User: This target has an arginine on a beta strand, flanked in sequence by a glutamate and a serine. What can a nanobody make of a surface like that? The target is an AsnC family protein from Rhodobacterales, possibly just one domain of it.

Target: MRATFVQLRCKPGQTYKVAEQIMLKELHSELYSTSGDWDLLIKLYIPEDQDIGKFINEMLVDVAGVERSLTTLTFKAF

Starting nanobody: QVQLAESGGGLVQAGGSLRLSCAASGRSSDFDAMGWFRQAPGKERDFVAGINLVDGSTYYADSVKGRFTITRDNYKNTLYLQMDSLKPEDTAVYYCKGATIDERRFTTSYVWGQGTLVTVSS

Here is the predicted structure of the unmutated complex.
Amino acid sequence: MRATFVQLRCKPGQTYKVAEQIMLKELHSELYSTSGDWDLLIKLYIPEDQDIGKFINEMLVDVAGVERSLTTLTFKAF
Amino acid sequence: QVQLAESGGGLVQAGGSLRLSCAASGRSSDFDAMGWFRQAPGKERDFVAGINLVDGSTYYADSVKGRFTITRDNYKNTLYLQMDSLKPEDTAVYYCKGATIDERRFTTSYVWGQGTLVTVSS
């Protein structure tokens, strides 16, 4: 399994509601609120037999309050 | 920039049916996912139905399973929501949502329509 990171930009005032929805899915290994242009940072371990784009789309399909997401793939852990 | 426009809302009696449409227009109309949400007065915007436009998988809120059907027209880039067996609690403003993905930048932007009102009378 490879680590994949997803950053979310949420509608103003919606960050903790979005975080609660993500926590209930129990798909993440870590979830943080962050400063700057992004509001949440999600660390995922996605099974190698699953399409990463599909996994993230399914995780977010029923979540209101997200304006943008950014996916960062990883190649090697040190 | 892409825009979404909903249509097909209106007044219907309980037990009736409506079909909502969501048309995409603008610079880029390639969506990887689309869906419907609704917002009743005084409530938060709730998920209704979604579709993955790459593989066709569909998702429904428990409250609408078996009554609502989400479909797409691949040629017109139009999303539909067939709503059958409507109940007064389905009364809400219905919003279309799209996810546009820039695969080279790995970013997704979420686009919303302006909404269409559905009123279900008893």
């Amino acid at each position: 399994m490879r680590a994949t990171f997803v950053q979310l930009r949420c509608k103003p005032g919606q960050t903790y509601k979005v975080a609660e929805q993500i926590m209930l899915k129990e798909l993440h290994s870590e979830l943080y609120s962050t400063s700057g242009d992004w509001d949440l940072l999600i660390k995922l371990y996605i099974p190698e037999d699953q399409d990463i784009g599909k996994f993230i789309n399914e995780m977010l399909v029923d979540v209101a309050g997200v304006e943008r997401s950014l996916t960062t793939l990883t190649f090697k852990a040190f | 920039q892409v825009q979404l426009a909903e249509s097909g809302g209106g007044l219907v009696q309980a037990g009736g049916s409506l079909r909502l449409s969501c048309a995409a227009s603008g610079r880029s109309s390639d969506f990887d996912a689309m869906g419907w949400f609704r917002q009743a007065p005084g409530k938060e915007r709730d998920f209704v139905a979604g579709i993955n436009l790459v593989d066709g998988s569909t998702y429904y809120a428990d409250s609408v399973k078996g009554r609502f059907t989400i479909t797409r027209d691949n040629y017109k880039n139009t999303l539909y929501l067939q709503m059958d067996s409507l109940k007064p609690e389905d009364t809400a403003v219905y919003y279309c949502k799209g996810a546009t993905i820039d695969e080279r930048r790995f970013t997704t932007s979420y686009v919303w329509g302006q909404g269409t009102l559905v009123t279900v009378s008893s």

Expert: We can follow that mutation by mutation. Every structure here is computed, and every effect on binding is judged from those models rather than measured. Each mutant is compared with the template, meaning the best design so far. Mutations are always in the nanobody, and numbering runs sequentially along each chain, not by an antibody scheme.

User: Does Y110→W, in CDR3, strengthen or weaken the predicted complex?

Expert: It weakens it. Tryptophan offers a larger aromatic surface than tyrosine, but neither the starting design nor this mutant is placed reliably on the target, so there are no trustworthy contacts to compare.

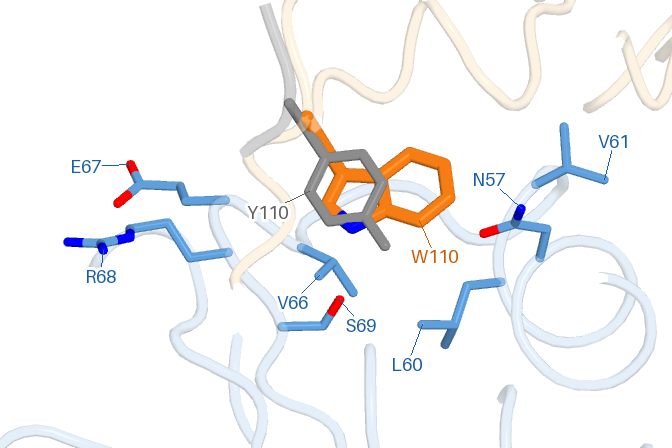
Y110→W with target L60, V61 and V66 to S69, showing the old side chain in gray, the new one in orange and target residues in blue. These views use one predicted model apiece and draw its polar contacts as dashes; the text goes by what most predictions agree on, which may be fewer bonds.

User: I'm deciding whether to order T108→E, also in CDR3. Should it bind better or worse than the template?

Expert: Worse, by prediction. A small hydroxyl side chain gives way to a longer, negatively charged one. The docking remains uncertain, so I can't tie the loss to any target residue.

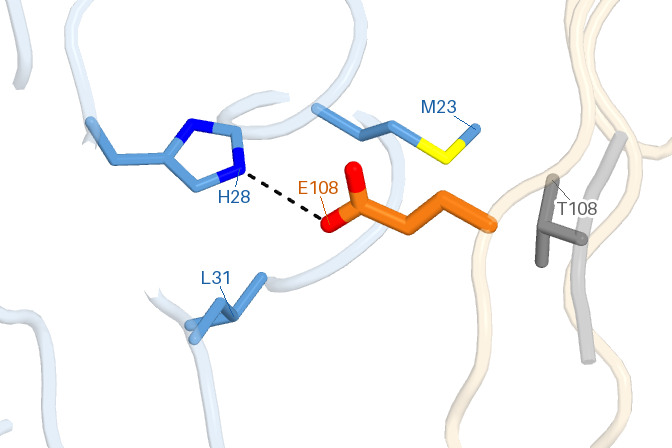
T108→E with target M23, H28 and L31, the old binder superimposed on the new pose.

User: Is binding better after Y59→W in CDR2, or not?

Expert: Not; it is computed to be worse. The position stays aromatic, gaining bulk and losing its hydroxyl, and the nanobody still has no settled position on the target.

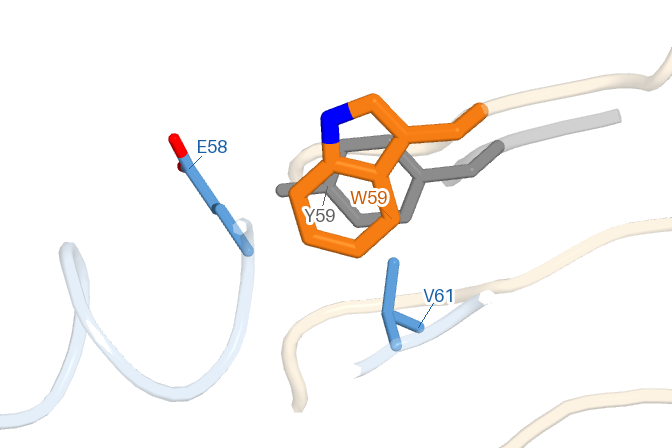
Y59→W shown with target E58 and V61.

User: Is it true that K97→M would leave binding unaffected?

Expert: No, predicted binding drops. Methionine keeps much of lysine's length at the base of CDR3 but has no charged, hydrogen-bonding tip. Both models are too uncertain to show whether that is the cause.

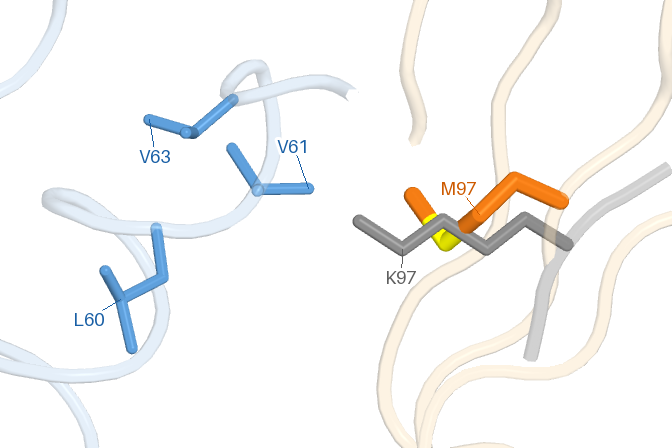
K97→M shown with target L60, V61 and V63.

User: How should D55→H, in CDR2, rank against the template?

Expert: Below it in predicted binding. A negative charge is exchanged for a mostly neutral ring, but no dependable interface emerges to explain the result.

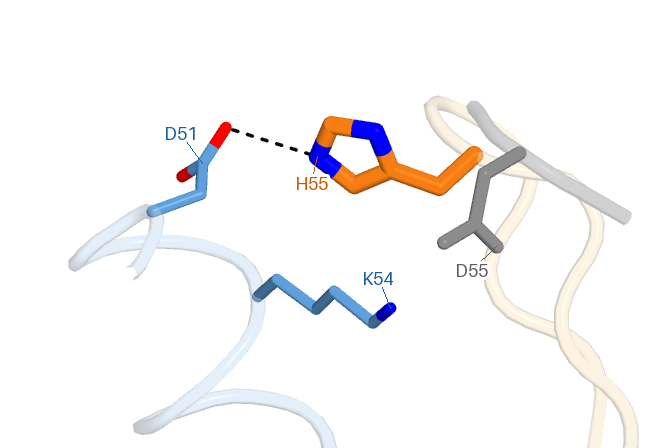
D55→H shown with target D51 and K54.

User: Back in CDR3, does Y110→R strengthen or weaken the complex?

Expert: It weakens the modelled complex. A flexible, positively charged side chain replaces the aromatic ring, and where the nanobody sits remains unresolved.

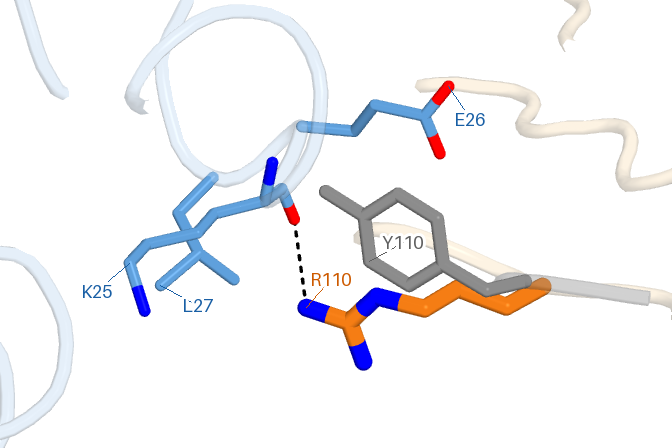
Y110→R with target K25, E26 and L27, the old binder superimposed on the new pose.

User: Suppose I order Y110→D. Better or worse?

Expert: Worse; expected binding falls. The docking is again unreliable, but since both charges lose to tyrosine, the sign of the charge is unlikely to be the whole problem.

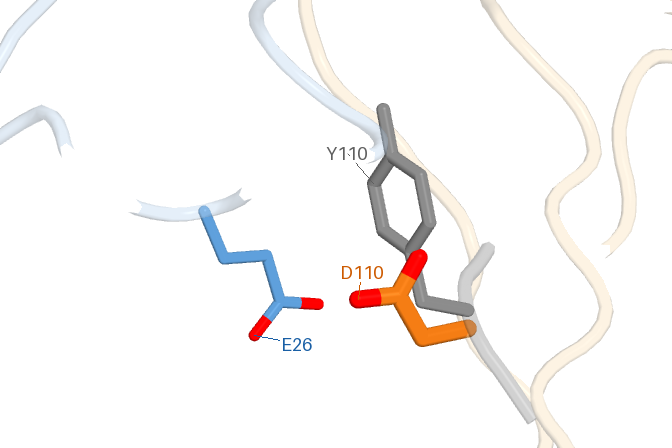
Y110→D with target E26, the old binder overlaid on the new pose.

User: Is binding better after Y110→S?

Expert: No, it is predicted to be worse. Serine keeps a hydroxyl and drops the ring. With no credible contacts to inspect, I can only infer that a hydroxyl alone is no substitute for tyrosine.

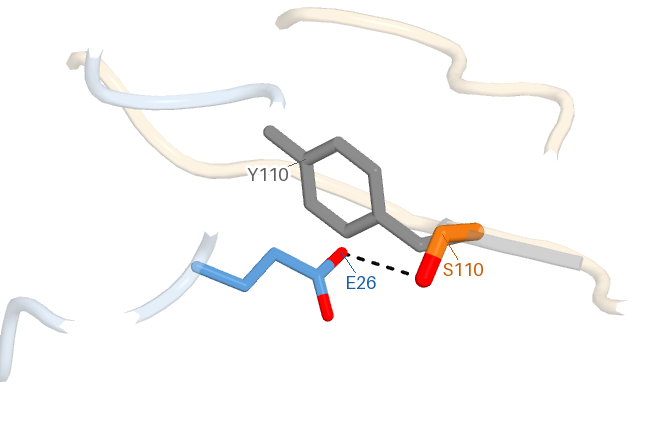
Y110→S with target E26, the old binder overlaid on the new pose.

User: Would Y110→L leave binding unaffected?

Expert: No, computed binding drops, and the placement is still doubtful. Leucine is hydrophobic but neither flat nor polar at its tip. Taken together, these substitutions suggest that tyrosine's particular size, shape and chemistry suit the position.

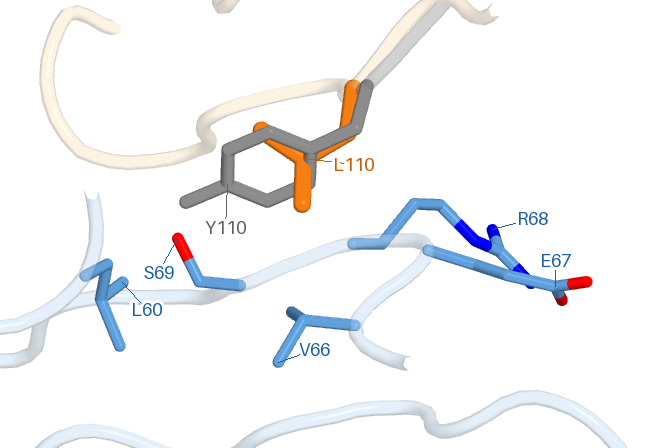
Y110→L shown with target L60 and V66 to S69.

User: Where does S109→R, next door in CDR3, rank?

Expert: Below the template, according to the predictions. It adds length and positive charge without yielding a reliable complex, so contacts can't account for the loss.

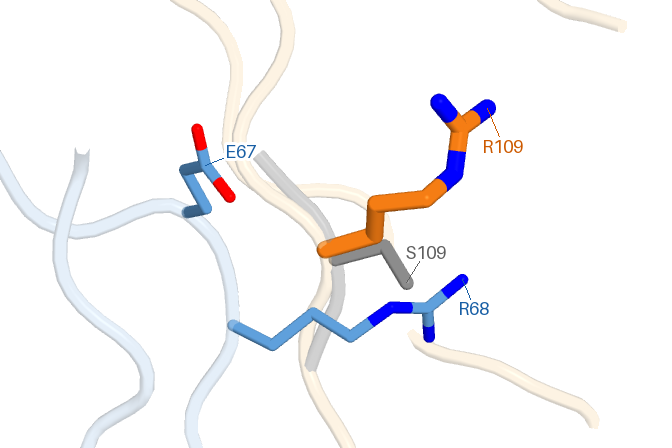
S109→R shown with target E67 and R68.

User: Does T108→Q strengthen or weaken the complex?

Expert: It strengthens the predicted complex, and this mutant becomes the template. Where the threonine version has no clear placement, the nanobody now settles against the target. Q108 hydrogen-bonds to target N57 on a helix, while its backbone pairs with that of target S69 on a strand. Glutamate fares worse here, so a neutral amide, which can both donate and accept hydrogen bonds, may suit the spot better than a carboxylate.

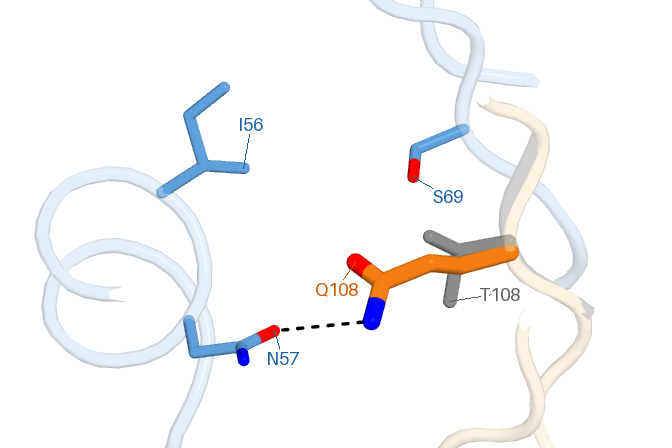
T108→Q shown with target I56, N57 and S69.

User: I'm considering F106→L in CDR3. Should it bind better or worse than this template?

Expert: Worse, in the models. The template's F106 rests against target T71 and shares a backbone hydrogen bond with it. With leucine, the complex loses its defined arrangement. Leucine could make the same backbone bond, so the ring probably helps hold the loop against the strand.

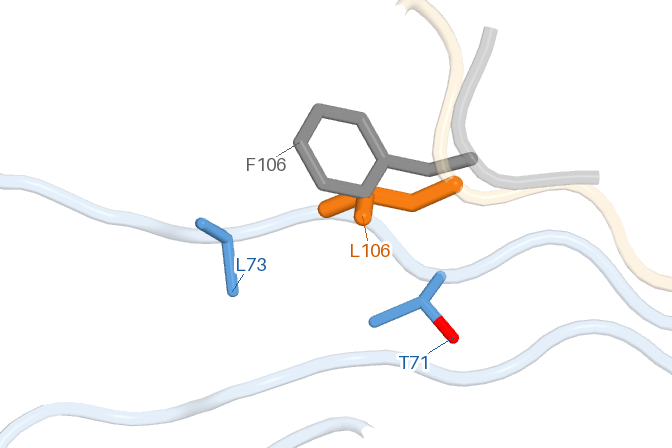
F106→L shown with target T71 and L73.

User: Is binding better after F106→A, or not?

Expert: Not; it is predicted to be far worse. Alanine removes nearly all the side chain that lies against target T71, and the docking again becomes uncertain. The penalty exceeds leucine's, which fits a need for substantial hydrophobic surface here.

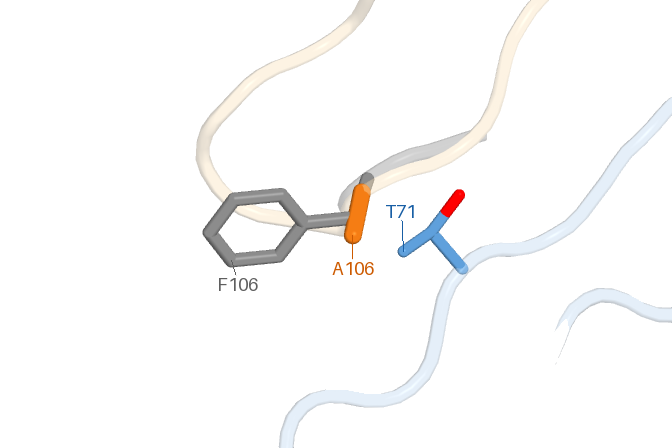
F106→A shown with target T71.

User: Is it true that Y110→R, made on the Q108 template, would leave binding unaffected?

Expert: No, predicted binding drops steeply. In this template Y110 lies along target V66, E67, R68 and S69, pairs its backbone with E67 and hydrogen-bonds to S69. With arginine, no reliable interface remains. It probably covers that stretch less well than a rigid ring, and its charge may be unwelcome near target R68.

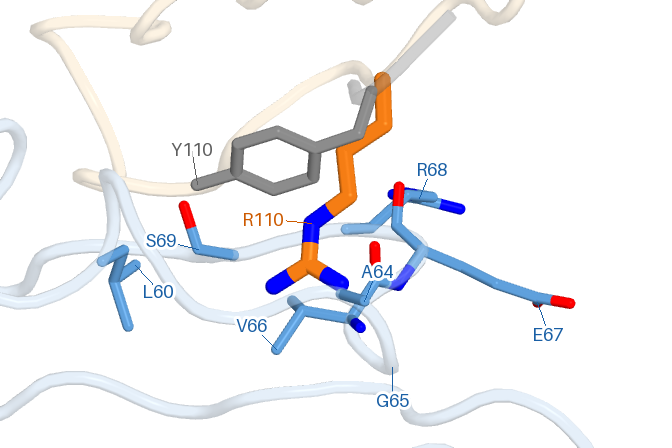
Y110→R with target L60 and A64 to S69, the mutant superimposed on the earlier design's pose.

User: How should G50→P, at the start of CDR2, be ranked?

Expert: Far below the template in computed binding. G50 only grazes target V61, yet with proline the nanobody can no longer be placed with confidence. So light a contact hardly explains the loss. Proline restricts the backbone and removes its amide hydrogen, so it may distort the nanobody itself.

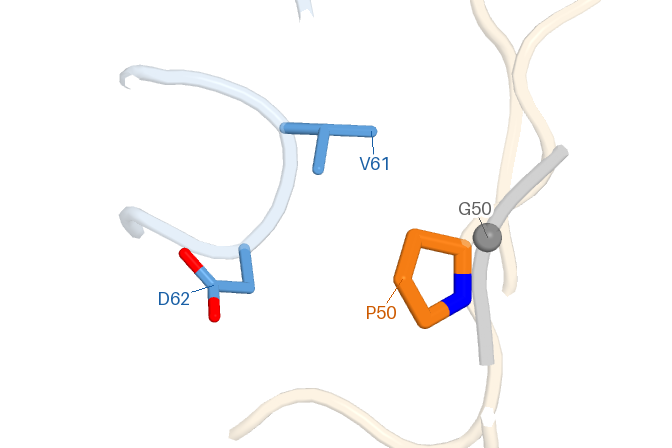
G50→P shown with target V61 and D62.

User: Does Y59→T strengthen or weaken the complex?

Expert: It greatly weakens the predicted complex. The template's Y59 leans on target E58 and hydrogen-bonds to it, whereas the threonine mutant has no dependable docking. Threonine's hydroxyl probably can't reach as far. Tryptophan also loses on the starting design, so bulk alone seems insufficient, and a hydroxyl at the end of a ring may be what fits.

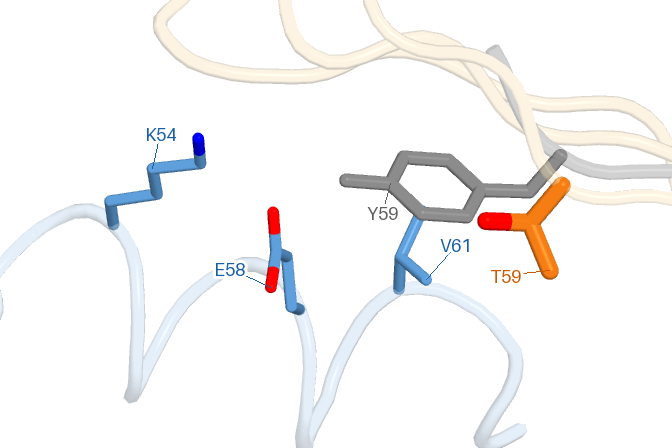
Y59→T shown with target K54, E58 and V61.

User: If I order I101→W, in CDR3, should I expect better or worse binding?

Expert: Better; predicted binding improves, and this becomes the template, with Q108 retained. I101 has no consistent contact with the target, but W101 lies against target I52, G53 and I56. Glycine has no side chain, so it plausibly leaves room on the helix for a broad ring between the isoleucines.

The surroundings shift too. Nanobody F106 now touches target I52, and nanobody T107 meets target L70. On the other side of the ledger, nanobody Y110 loses its hold on target S69, nanobody Y59 no longer leans on target E58, and nanobody D55 comes close to the like charge of E58. The new hydrophobic contacts appear to outweigh those costs.

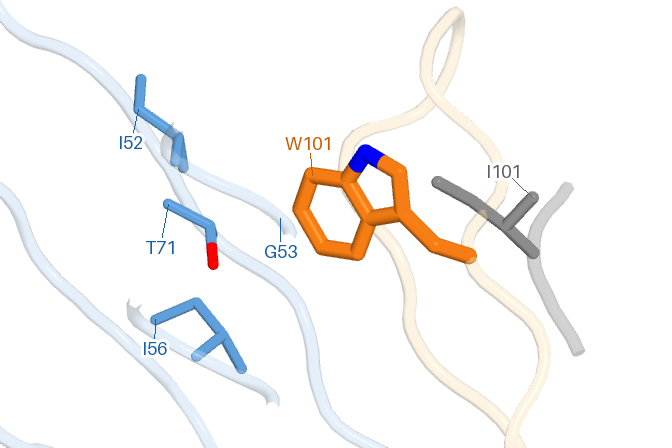
I101→W shown with target I52, G53, I56 and T71.

User: Is binding better after Q108→T, which restores the original residue, or not?

Expert: Better, yes, and by a large predicted margin, so it is kept. In the W101 template, Q108 holds target S69 through its backbone, and its earlier bond to target N57 is no longer seen. T108 preserves the backbone pairing, and its hydroxyl is positioned to bond with the backbone and side chain of S69. The gain comes even though nanobody S109 loses a hydrogen bond to target R68 and nanobody W112 loses contact with target K11.

The preference at 108 therefore depends on context. Glutamine is favored alongside I101, threonine alongside W101. Perhaps glutamine's reach helps an otherwise unsettled loop, while a short hydroxyl fits the strand better once tryptophan anchors the loop.

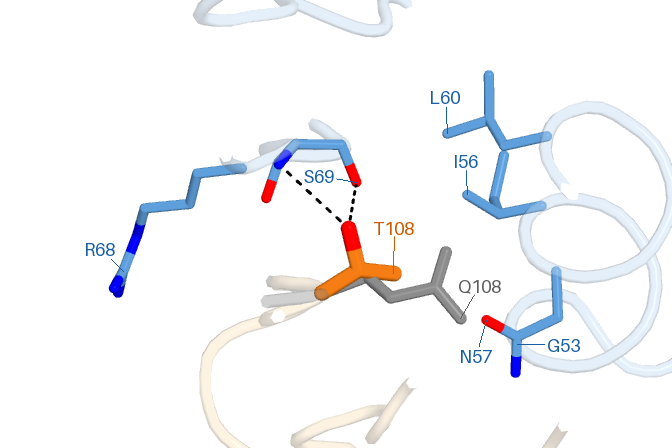
Q108→T shown with target G53, I56, N57, L60, R68 and S69.

User: Which design is best overall?

Expert: This last one: QVQLAESGGGLVQAGGSLRLSCAASGRSSDFDAMGWFRQAPGKERDFVAGINLVDGSTYYADSVKGRFTITRDNYKNTLYLQMDSLKPEDTAVYYCKGATWDERRFTTSYVWGQGTLVTVSS

It differs from the start only by I101→W and is predicted to bind far better. Its modelled interface is only moderately certain, and whether it really binds is unknown.

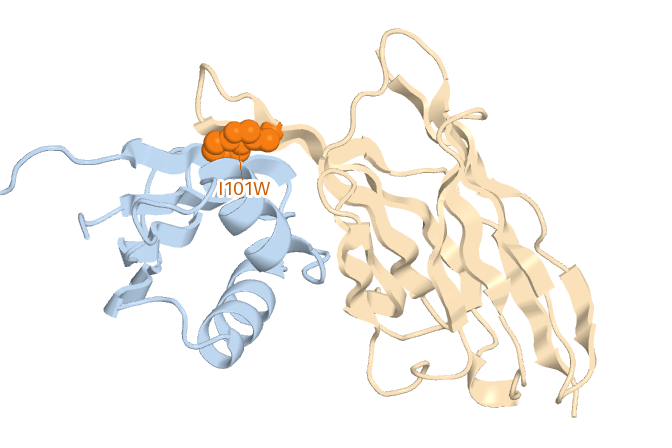
The whole final complex, with the target in pale blue, the nanobody in pale orange and the side chain that differs from the start as orange spheres.

User: So what does this target want from a binder?

Expert: The predictions favor a CDR3 that runs along the target from V66 to L73 while also covering the neighboring helix. At nanobody position 101 they favor a large aromatic against target I52, G53 and I56. At 106 they favor phenylalanine, which touches target I52, T71 and L73 and pairs its backbone with T71. With W101 present, 108 does best as threonine, bonding to target S69. At 110, tyrosine covers target V66, E67 and R68 and outranks every replacement tried, so the arginine you asked about serves as a surface for a ring to lie on.

Beyond that loop, the final model has nanobody Y59 and N52 hydrogen-bonding to target E58, nanobody K97 bonding to the backbone of target V63, and nanobody D55 forming a salt bridge with target K54. The framework contributes too: F37, F47 and W112 cover target V61 to A64, and E44 forms a salt bridge with target K17, though no mutant tests those positions.

The predictions argue against shrinking the nanobody's aromatics at 59, 106 and 110, swapping Y59 or Y110 for tryptophan, or putting proline at 50. On the starting design they also disfavor a charge at 108, 109 or 110, methionine at 97 and histidine at 55, although those comparisons rest on uncertain docking. They favor keeping the existing aromatics, adding a broad ring over the target's helix, and pairing it with a short hydroxyl side chain against the strand.